# An antibody Fv against the strands and loop of a Rieske domain protein

This site on a Rieske domain-containing protein poses a problem of mixed chemistry. Nonpolar side chains lie among lysines, arginines and glutamates, across strands, short helices and a connecting loop. A binder has to cover the greasy surface while leaving each polar group either a partner or access to water.

The structures here are models, and every verdict rests on a computed assessment of the interface, with no affinity measured.

Target sequence: MGSAYRRVKIFNSQSAMEQVFVEKAIRVLRVGEQKVCLAKTKGEFFAFEALCPHQKQPLSEGSLNAFEEIICPLHFYRFNLKTGQEANRLCQDLKTFPLEIEADGVYVRVY

Starting Fv: VH: QVQLVQSGAEVKKPGSSVKVSCKASGGTFDDVLLSWVRQAPGQGLEYLGYILPEDGATRYNQKFKGRVTITADKSTSTAYMELSSLRSEDTAVYYCARDLSSYYYFDNKSYWGQGTMVTVSS VL: DVVMTQSPLSLPVTLGQPASISCRSSQSREVPHIEPYVYWFQQRPGQSPRRLIYKNYKRDSGVPDRFSGSGSGTDFTLKISRVEAEDVGVYYCMQDLHPPYTFGQGTKLEIK

A model of the two together, with the target as the first chain:
């Protein structure tokens, strides 16, 4: 067990989360004192750090492509939503956060 | 250029239905939200709902509770809004609009139809 | 529903002077963690609305830089640094925090 993390409930149910997301939506959530992007693509949800690793561009202003990548609007770096890896390895990985959908709510693990 | 062209004005009796069309041209249709907004004479804007033509997903303002149906025909790039059980307070200009909340952010514009006046009178 | 309250509702302005329109959102209990996005629309007399500002502060393509948006939390502002004759119309804020999208009541901007 190397890293500490916080497990934070962000929705009371999966249905509550689905109600506020259309396909391709990217929203910013305040999780404690930390900002987290939450995005929906191909019916799945992904959580990641709100600022691009390269130059801190807000990723909520970016776009999602058909390959489940978040594209930073400043220099068009593409980050895989599952792994955080930049497509051409040109900058450090995007930090991603696990989502846990449970009977009593939706949780994100932040660190 | 994206254009949204709506069907012509309608005069309806209370209790009837109206179906307004919105034909899109000059851009993508399927992967951009298309919304309907109305404006009663001398009043503000009121949101009705949207459709994503790609998969037909809709979401409606619950104020209208089953009176609004939004559909799309991808083969003609046309969306429709049907409002049933019409009342005098439904008298308004009805607009279709594309990308109100910037889900299609490559061009960072919203596009509006010219509006369709629907008058409900006995 | 999230309620958007605009102030002022009527805004007479002298040409070349600044103008400021405020919009306050109610908070939804269902989504307390999501940052609200506020959008600003302009409707010139006899025309369809058009968006000016998206996601609180970003200008739409082709919108003059005399228009700016700001704010966070529940309080949002549209500013026009120097009002021109073409700016006459009604301005609306809109939120997308929780469905349905809701608009403010509108602010009618007129030249004195």
């Amino acid at each position: 067990m190397g890293s500490a993390y916080r497990r934070v409930k962000i929705f009371n149910s999966q249905s509550a989360m689905e109600q506020v997301f259309v396909e391709k939506a990217i929203r910013v959530l305040r999780v404690g004192e930390q900002k987290v992007c939450l995005a929906k693509t191909k019916g799945e949800f992904f959580a990641f750090e709100a600022l691009c690793p390269h130059q801190k561009q807000p990723l909520s202003e970016g776009s999602l492509n058909a390959f489940e990548e978040i594209i930073c609007p400043l220099h068009f770096y593409r980050f895989n939503l599952k792994t955080g890896q930049e497509a051409n390895r040109l900058c450090q990985d995007l930090k991603t956060f696990p989502l846990e959908i449970e009977a009593d709510g939706v949780y994100v693990r932040v660190y | 250029q994206v254009q949204l062209v709506q069907s012509g004005a309608e005069v309806k009796k209370p209790g009837s239905s109206v179906k307004v069309s919105c034909k899109a041209s000059g851009g993508t249709f399927d992967d951009v939200l298309l919304s309907w907004v109305r404006q009663a004479p001398g009043q503000g804007l009121e949101y009705l709902g949207y459709i994503l033509p790609e998969d037909g997903a809709t979401r409606y303002n619950q104020k209208f509770k089953g009176r609004v149906t939004i559909t799309a025909d991808k083969s003609t790039s046309t969306a429709y809004m049907e409002l049933s059980s019409l009342r005098s307070e439904d008298t308004a200009v009805y607009y279709c609009a594309r990308d109100l909340s910037s889900y299609y952010y490559f061009d960072n514009k919203s596009y509006w139809g010219q509006g369709t006046m629907v008058t409900v009178s006995s | 529903d999230v309620v958007m309250t605009q102030s002022p509702l009527s805004l007479p302005v002298t040409l070349g002077q600044p103008a400021s329109i405020s919009c306050r959102s109610s908070q939804s209990r269902e989504v307390p963690h999501i940052e609200p996005y506020v959008y600003w629309f302009q409707q010139r007399p006899g025309q369809s609305p058009r968006r000016l500002i998206y996601k609180n502060y970003k200008r739409d393509s082709g919108v003059p830089d005399r228009f700016s948006g700001s704010g966070s939390g529940t309080d949002f502002t549209l500013k026009i640094s120097r009002v021109e004759a073409e700016d006459v119309g009604v301005y609306y804020c809109m939120q997308d925090l929780h469905p349905p999208y809701t608009f403010g009541q509108g602010t009618k901007l007129e030249i004195k």

Numbering is sequential along each chain and follows no antibody convention. Binder residues are marked heavy or light. Each variant is built on the baseline, the best design so far, and compared with it.

## The target's loop and adjoining strand

Heavy Y50I, in CDR-H2, sharply decreases predicted affinity. The tyrosine rests against target Val22 in the loop, whereas the variant has no reliable modelled pose. Isoleucine is also hydrophobic, so the ring's reach or flat shape may be what matters.

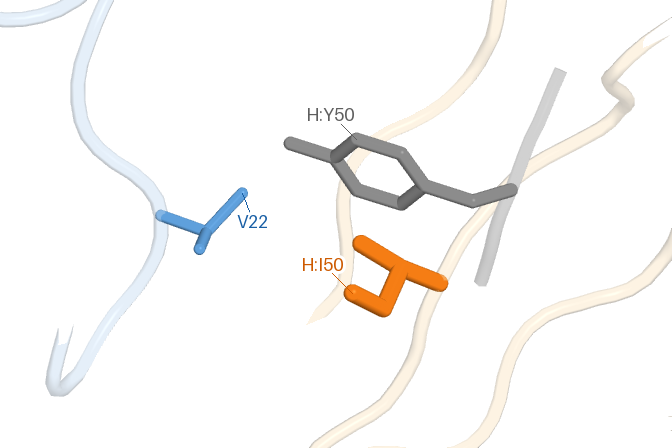
Heavy Y50I beside target Val22, with the old side chain gray, the new one orange and target residues blue. Dashes in these pictures mark polar contacts in a single prediction; the text follows the consensus of the predictions, so the two can differ.

With light E35W, in CDR-L1, computed binding goes down steeply. The glutamate lies against target Val28, shares a main-chain hydrogen bond with it, and forms a salt bridge with target Lys35. The variant cannot be placed with confidence; an indole may be too bulky where the backbones meet.

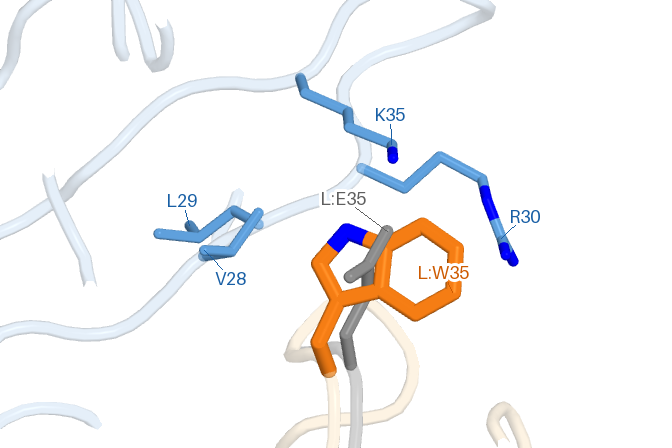
Light E35W with target Val28, Leu29, Arg30 and Lys35.

The combination of heavy L33V, light Y57N and light L97F underperforms badly in silico. In the baseline, heavy Leu33 grazes target Val22, light Tyr57 hydrogen-bonds to target Glu61, and light Leu97 only brushes target Val20. No dependable pose emerges, and the loss cannot be assigned to any single edit.

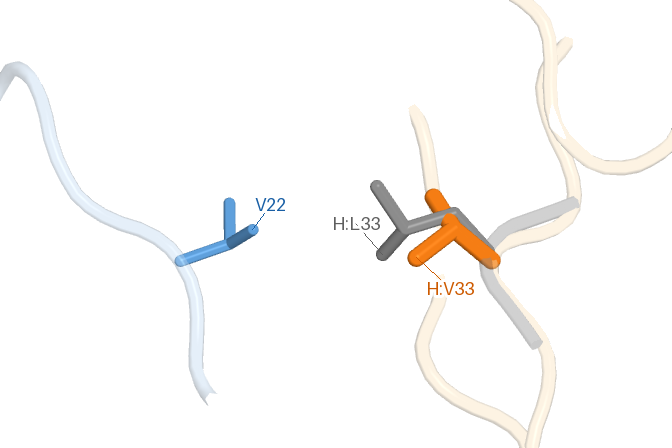
Heavy L33V near target Val22, with the variant laid onto the baseline pose.

Light E35N lowers predicted affinity. Asparagine could in principle keep the backbone bond to target Val28, but it is shorter than glutamate and has no charge to offer target Lys35. That explanation is tentative, since the variant's pose is uncertain.

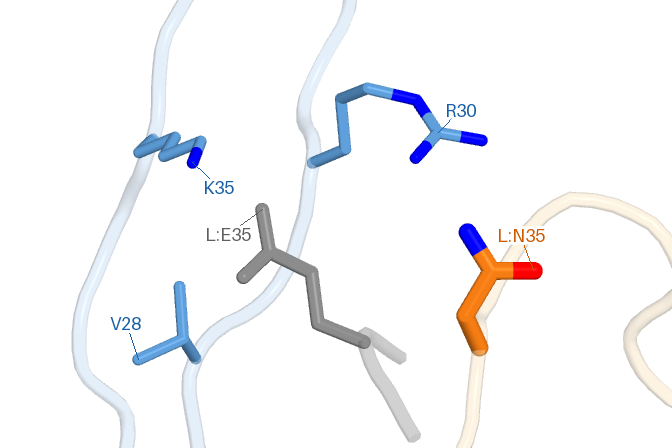
Light E35N overlaid on the baseline pose, with target Val28, Arg30 and Lys35.

Light I34M leaves computed binding about level and is not carried forward. Isoleucine sits against target Phe11, Arg27 and Leu29. Flexible methionine keeps those partners and reaches target Val20, while new contacts appear elsewhere, including heavy Tyr104 against target Lys24. The added contacts bring no clear benefit.

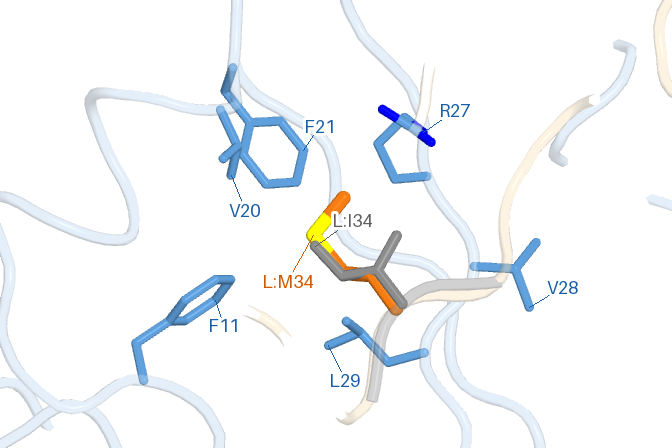
Light I34M among target Phe11, Val20, Phe21, Arg27, Val28 and Leu29.

## Around target Lys24 and Ser60

Heavy D31W, in CDR-H1, underperforms in silico. The aspartate forms a salt bridge with target Lys24, which a neutral indole cannot replace. The model gives no trustworthy placement for the variant.

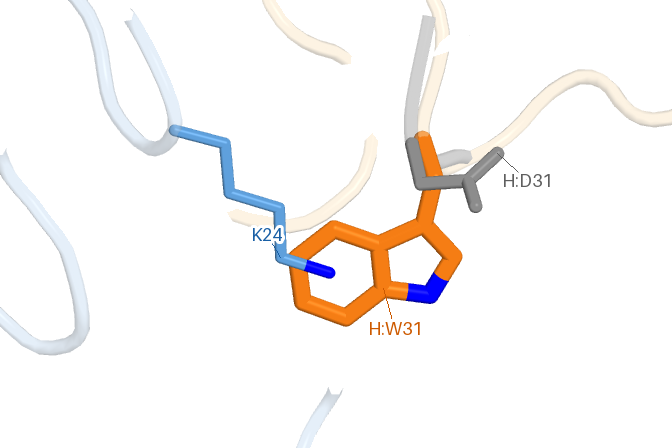
Heavy D31W beside target Lys24.

Predicted affinity decreases with heavy Y105L, in CDR-H3. The tyrosine makes only glancing contact with target Ser63, and the variant's pose is unresolved, so the contacts do not explain the loss. The ring might help shape its own loop.

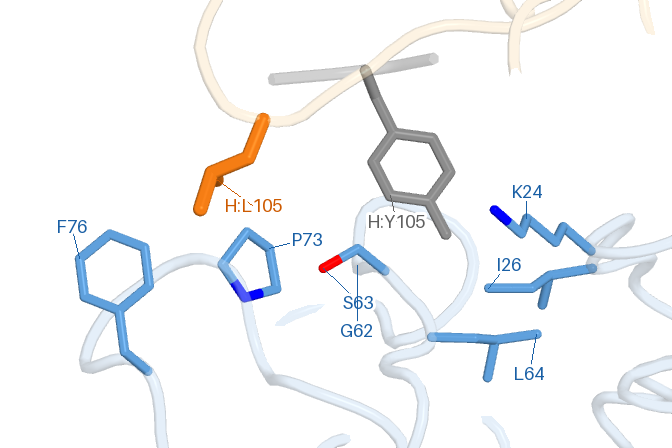
Heavy Y105L laid onto the baseline pose, with target Lys24, Ile26, Ser63, Pro73 and Phe76 among the residues drawn.

Heavy D31L brings computed binding down. The charge that pairs with target Lys24 is gone, and no reliable complex is modelled. Since leucine and tryptophan differ greatly in size, the missing carboxylate is a likelier common cause than bulk.

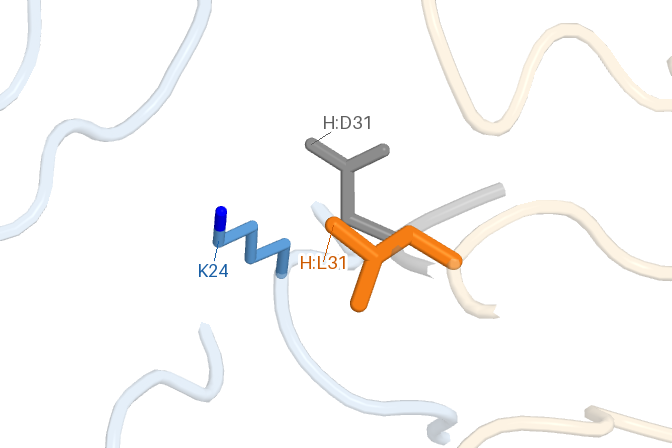
Heavy D31L beside target Lys24.

Light K55L, in CDR-L2, decreases predicted affinity. The lysine donates a hydrogen bond to the backbone of target Ser60, and leucine's side chain has no donor. That loss is a plausible cause, although the variant's geometry remains in doubt.

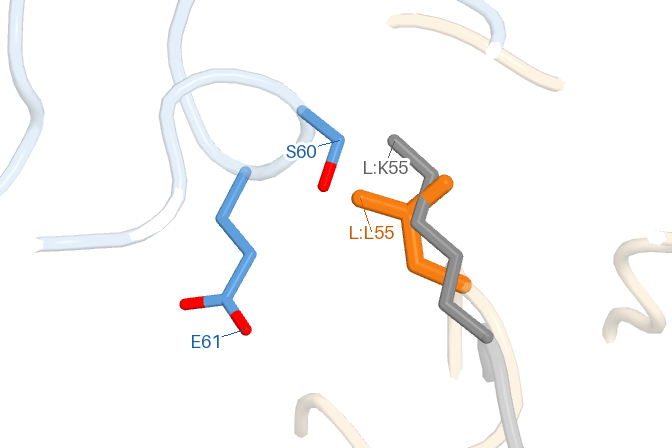
Light K55L with target Ser60 and Glu61.

## From target Gln19 to Arg27

Together, heavy R59Q, heavy Y105F and light I34V roughly match the baseline in silico, so the starting design stays. Heavy Arg59 hydrogen-bonds to the backbone of target Glu18 and Gln19 and leans on the latter; glutamine keeps only the bond to target Gln19. Heavy Phe105 has no steady target contact, and light Val34 retains target Phe11 and Arg27 but gives up Leu29.

Elsewhere, light His98 leaves target Val20, while the gains include a salt bridge from light Glu35 to target Arg30. The edits may each be mild, or their effects may cancel.

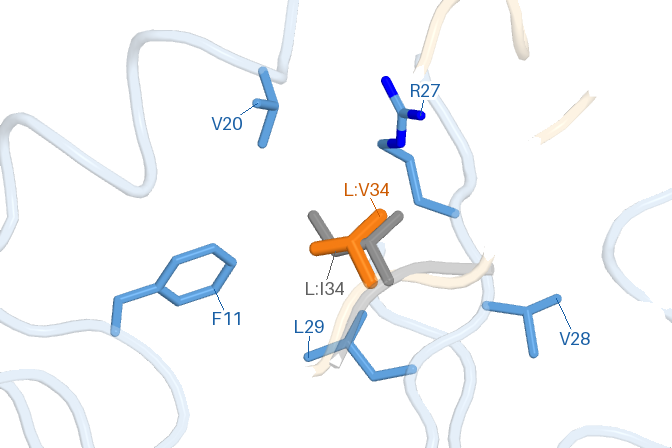
Light I34V with target Phe11, Val20, Arg27, Val28 and Leu29.

Heavy Y103L, in CDR-H3, increases predicted affinity and becomes the baseline. Tyrosine lies against target Val22 and Ala25; leucine, in a shifted pose, meets target Ala25 and Arg27. Heavy Tyr104 now reaches target Glu23, light Val31 touches target Phe11, and light His33 hydrogen-bonds to the backbone of target Lys9.

The shift costs the hydrogen bond from light Tyr57 to target Glu61 and the salt bridge from light Asp96 to target Arg27. The smaller side chain apparently lets the whole Fv settle into a fit that outweighs those losses.

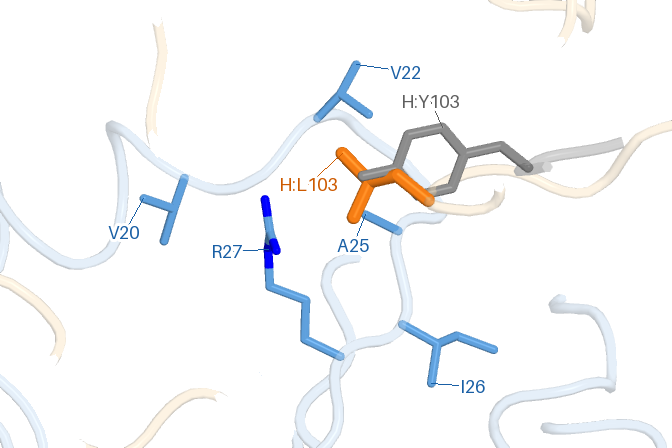
Heavy Y103L with target Val20, Val22, Ala25, Ile26 and Arg27, the old binder laid onto the new pose.

## The backbone pairing at target Val28

Light E35A sends computed binding far down. In the current baseline, the glutamate still pairs with and rests on target Val28, but its salt bridge goes to target Arg30. Alanine removes the charge and most of the packing surface, and the variant finds no convincing pose.

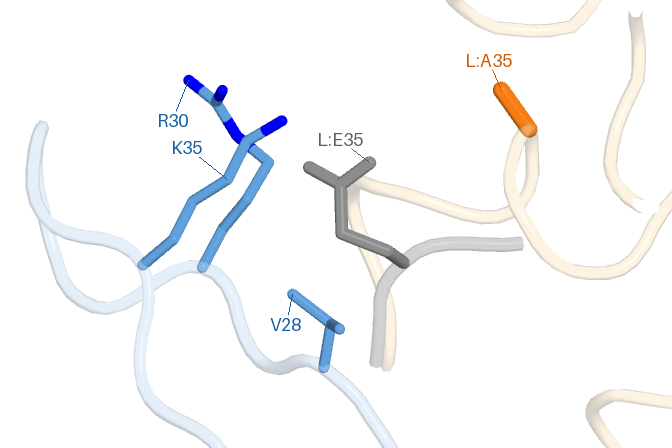
Light E35A overlaid on the baseline pose, with target Val28, Arg30 and Lys35.

Light E35V outperforms by a wide margin in silico and joins heavy Y103L in the baseline. Valine gives up the salt bridge, keeps the backbone bond and packing at target Val28, and adds contact with target Leu29. Light His33 also meets target Leu29, and light Pro99 reaches target Gln19.

Charge is evidently dispensable here if something replaces it. Valine's branched, nonpolar side chain favors an extended backbone and probably suits the strand pairing. By this reading alanine is too small, asparagine too polar and tryptophan too large, though the latter two are judged on the earlier baseline.

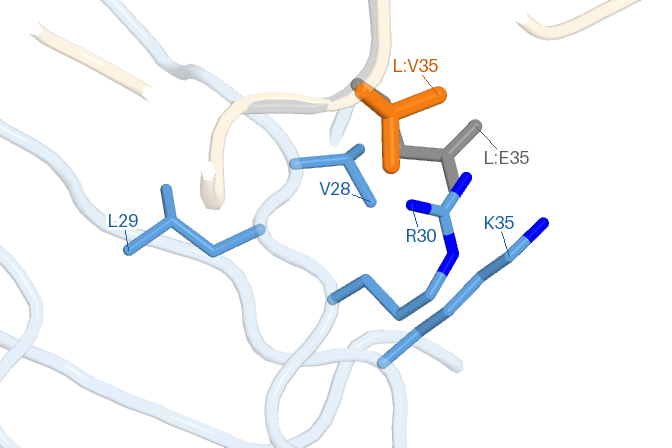
Light E35V with target Val28, Leu29, Arg30 and Lys35.

## The target's loop and the surface around its Phe11

Heavy Y104K, in CDR-H3, leaves predicted affinity essentially unchanged, and the baseline stands. Tyrosine lies along target Val22, Glu23 and Lys24. Lysine still touches target Val22 and Lys24 and hydrogen-bonds to the backbone of target Glu23, while light Val35 gains contact with target Arg30. Trading ring surface for a polar bond seems an even exchange.

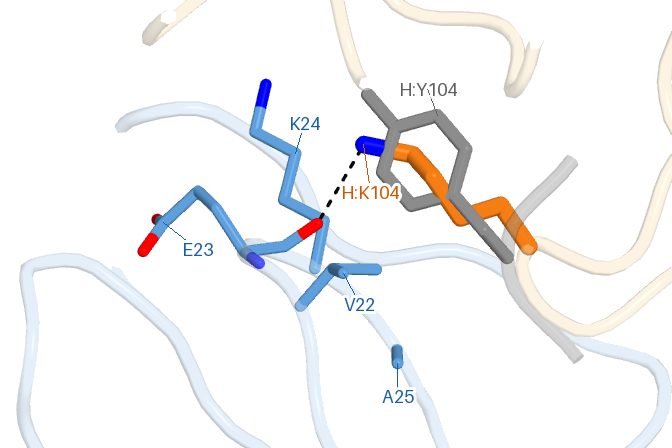
Heavy Y104K with target Val22, Glu23, Lys24 and Ala25.

When heavy Y104K comes with light V31Y and light H98Q, computed binding goes up, and all three edits enter the baseline. Heavy Lys104 again bonds to the backbone of target Glu23 and touches target Lys24. Light Tyr31 keeps valine's contacts with target Phe11 and Val20 and extends to target Ala16, adding packing and a hydrogen bond to its backbone. Light Gln98 merely skims target Val20, where histidine rests on both target Gln19 and Val20.

The neighbors adjust too: light Ile34 trades target Phe11 for Leu29, and the backbone of light Leu97 bonds to target Arg27. Because heavy Y104K alone is neutral, the gain probably involves the light edits. The tyrosine's reach is an attractive explanation, but no variant isolates it.

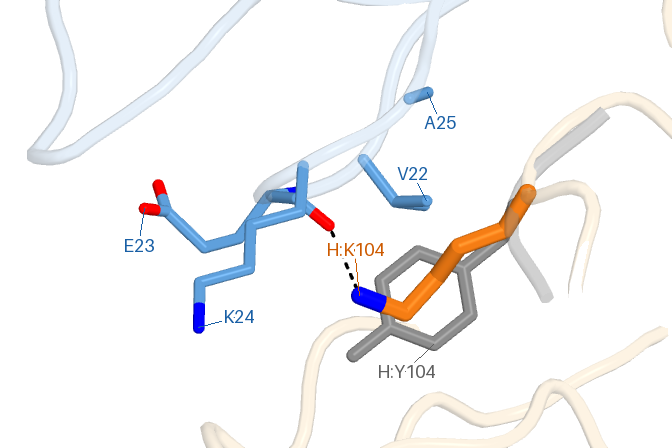
Heavy Y104K in the combined variant, with target Val22, Glu23, Lys24 and Ala25.

Light H33D, in CDR-L1, underperforms in silico and is not kept. Histidine hydrogen-bonds to the backbone of target Lys9 and Arg30 and lies against target Ile10. Aspartate preserves only the separate main-chain pairing with target Arg30, and light Ile34 loses target Leu29. A short carboxylate presumably cannot stand in for a ring that both packs and donates hydrogen bonds.

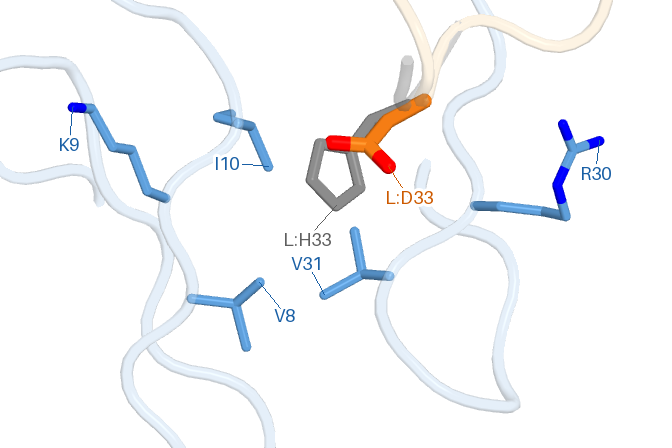
Light H33D with target Val8, Lys9, Ile10, Arg30 and Val31.

## The interface as a whole

The best design carries heavy Y103L and Y104K with light V31Y, E35V and H98Q. It far outperforms the start in silico, and its interface is predicted with confidence.

Final Fv: VH: QVQLVQSGAEVKKPGSSVKVSCKASGGTFDDVLLSWVRQAPGQGLEYLGYILPEDGATRYNQKFKGRVTITADKSTSTAYMELSSLRSEDTAVYYCARDLSSLKYFDNKSYWGQGTMVTVSS VL: DVVMTQSPLSLPVTLGQPASISCRSSQSREYPHIVPYVYWFQQRPGQSPRRLIYKNYKRDSGVPDRFSGSGSGTDFTLKISRVEAEDVGVYYCMQDLQPPYTFGQGTKLEIK

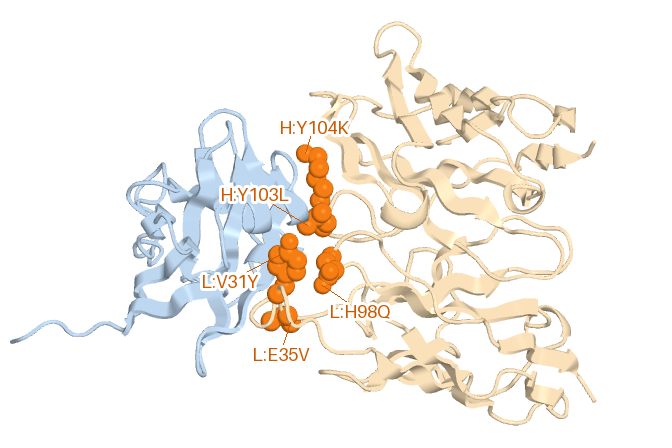
The final complex, with the target pale blue, the binder pale orange and side chains that differ from the start as orange spheres.

The predictions favor a CDR-L1 that pairs its backbone with target Val28 and Arg30 and covers the nonpolar surface alongside. Light position 35 does best with compact, branched valine, and light 33 prefers histidine to aspartate. Light 34 accepts isoleucine or methionine. Tyrosine at light 31 fits over target Phe11, Ala16 and Val20, though its support comes only from a combined variant.

On the heavy chain, the models favor leucine at 103 against target Ala25 and Arg27, and tyrosine at 50 against target Val22. Heavy 104 takes tyrosine or lysine, and heavy 105 seems to prefer an aromatic ring.

The edits to avoid, by these predictions, include alanine, asparagine or tryptophan at light 35, and hydrophobic replacements for light Lys55 or heavy Asp31, although the latter's salt bridge is not among the final contacts. Overall, the modelled site rewards well-fitted nonpolar side chains set among hydrogen bonds to the target's backbone.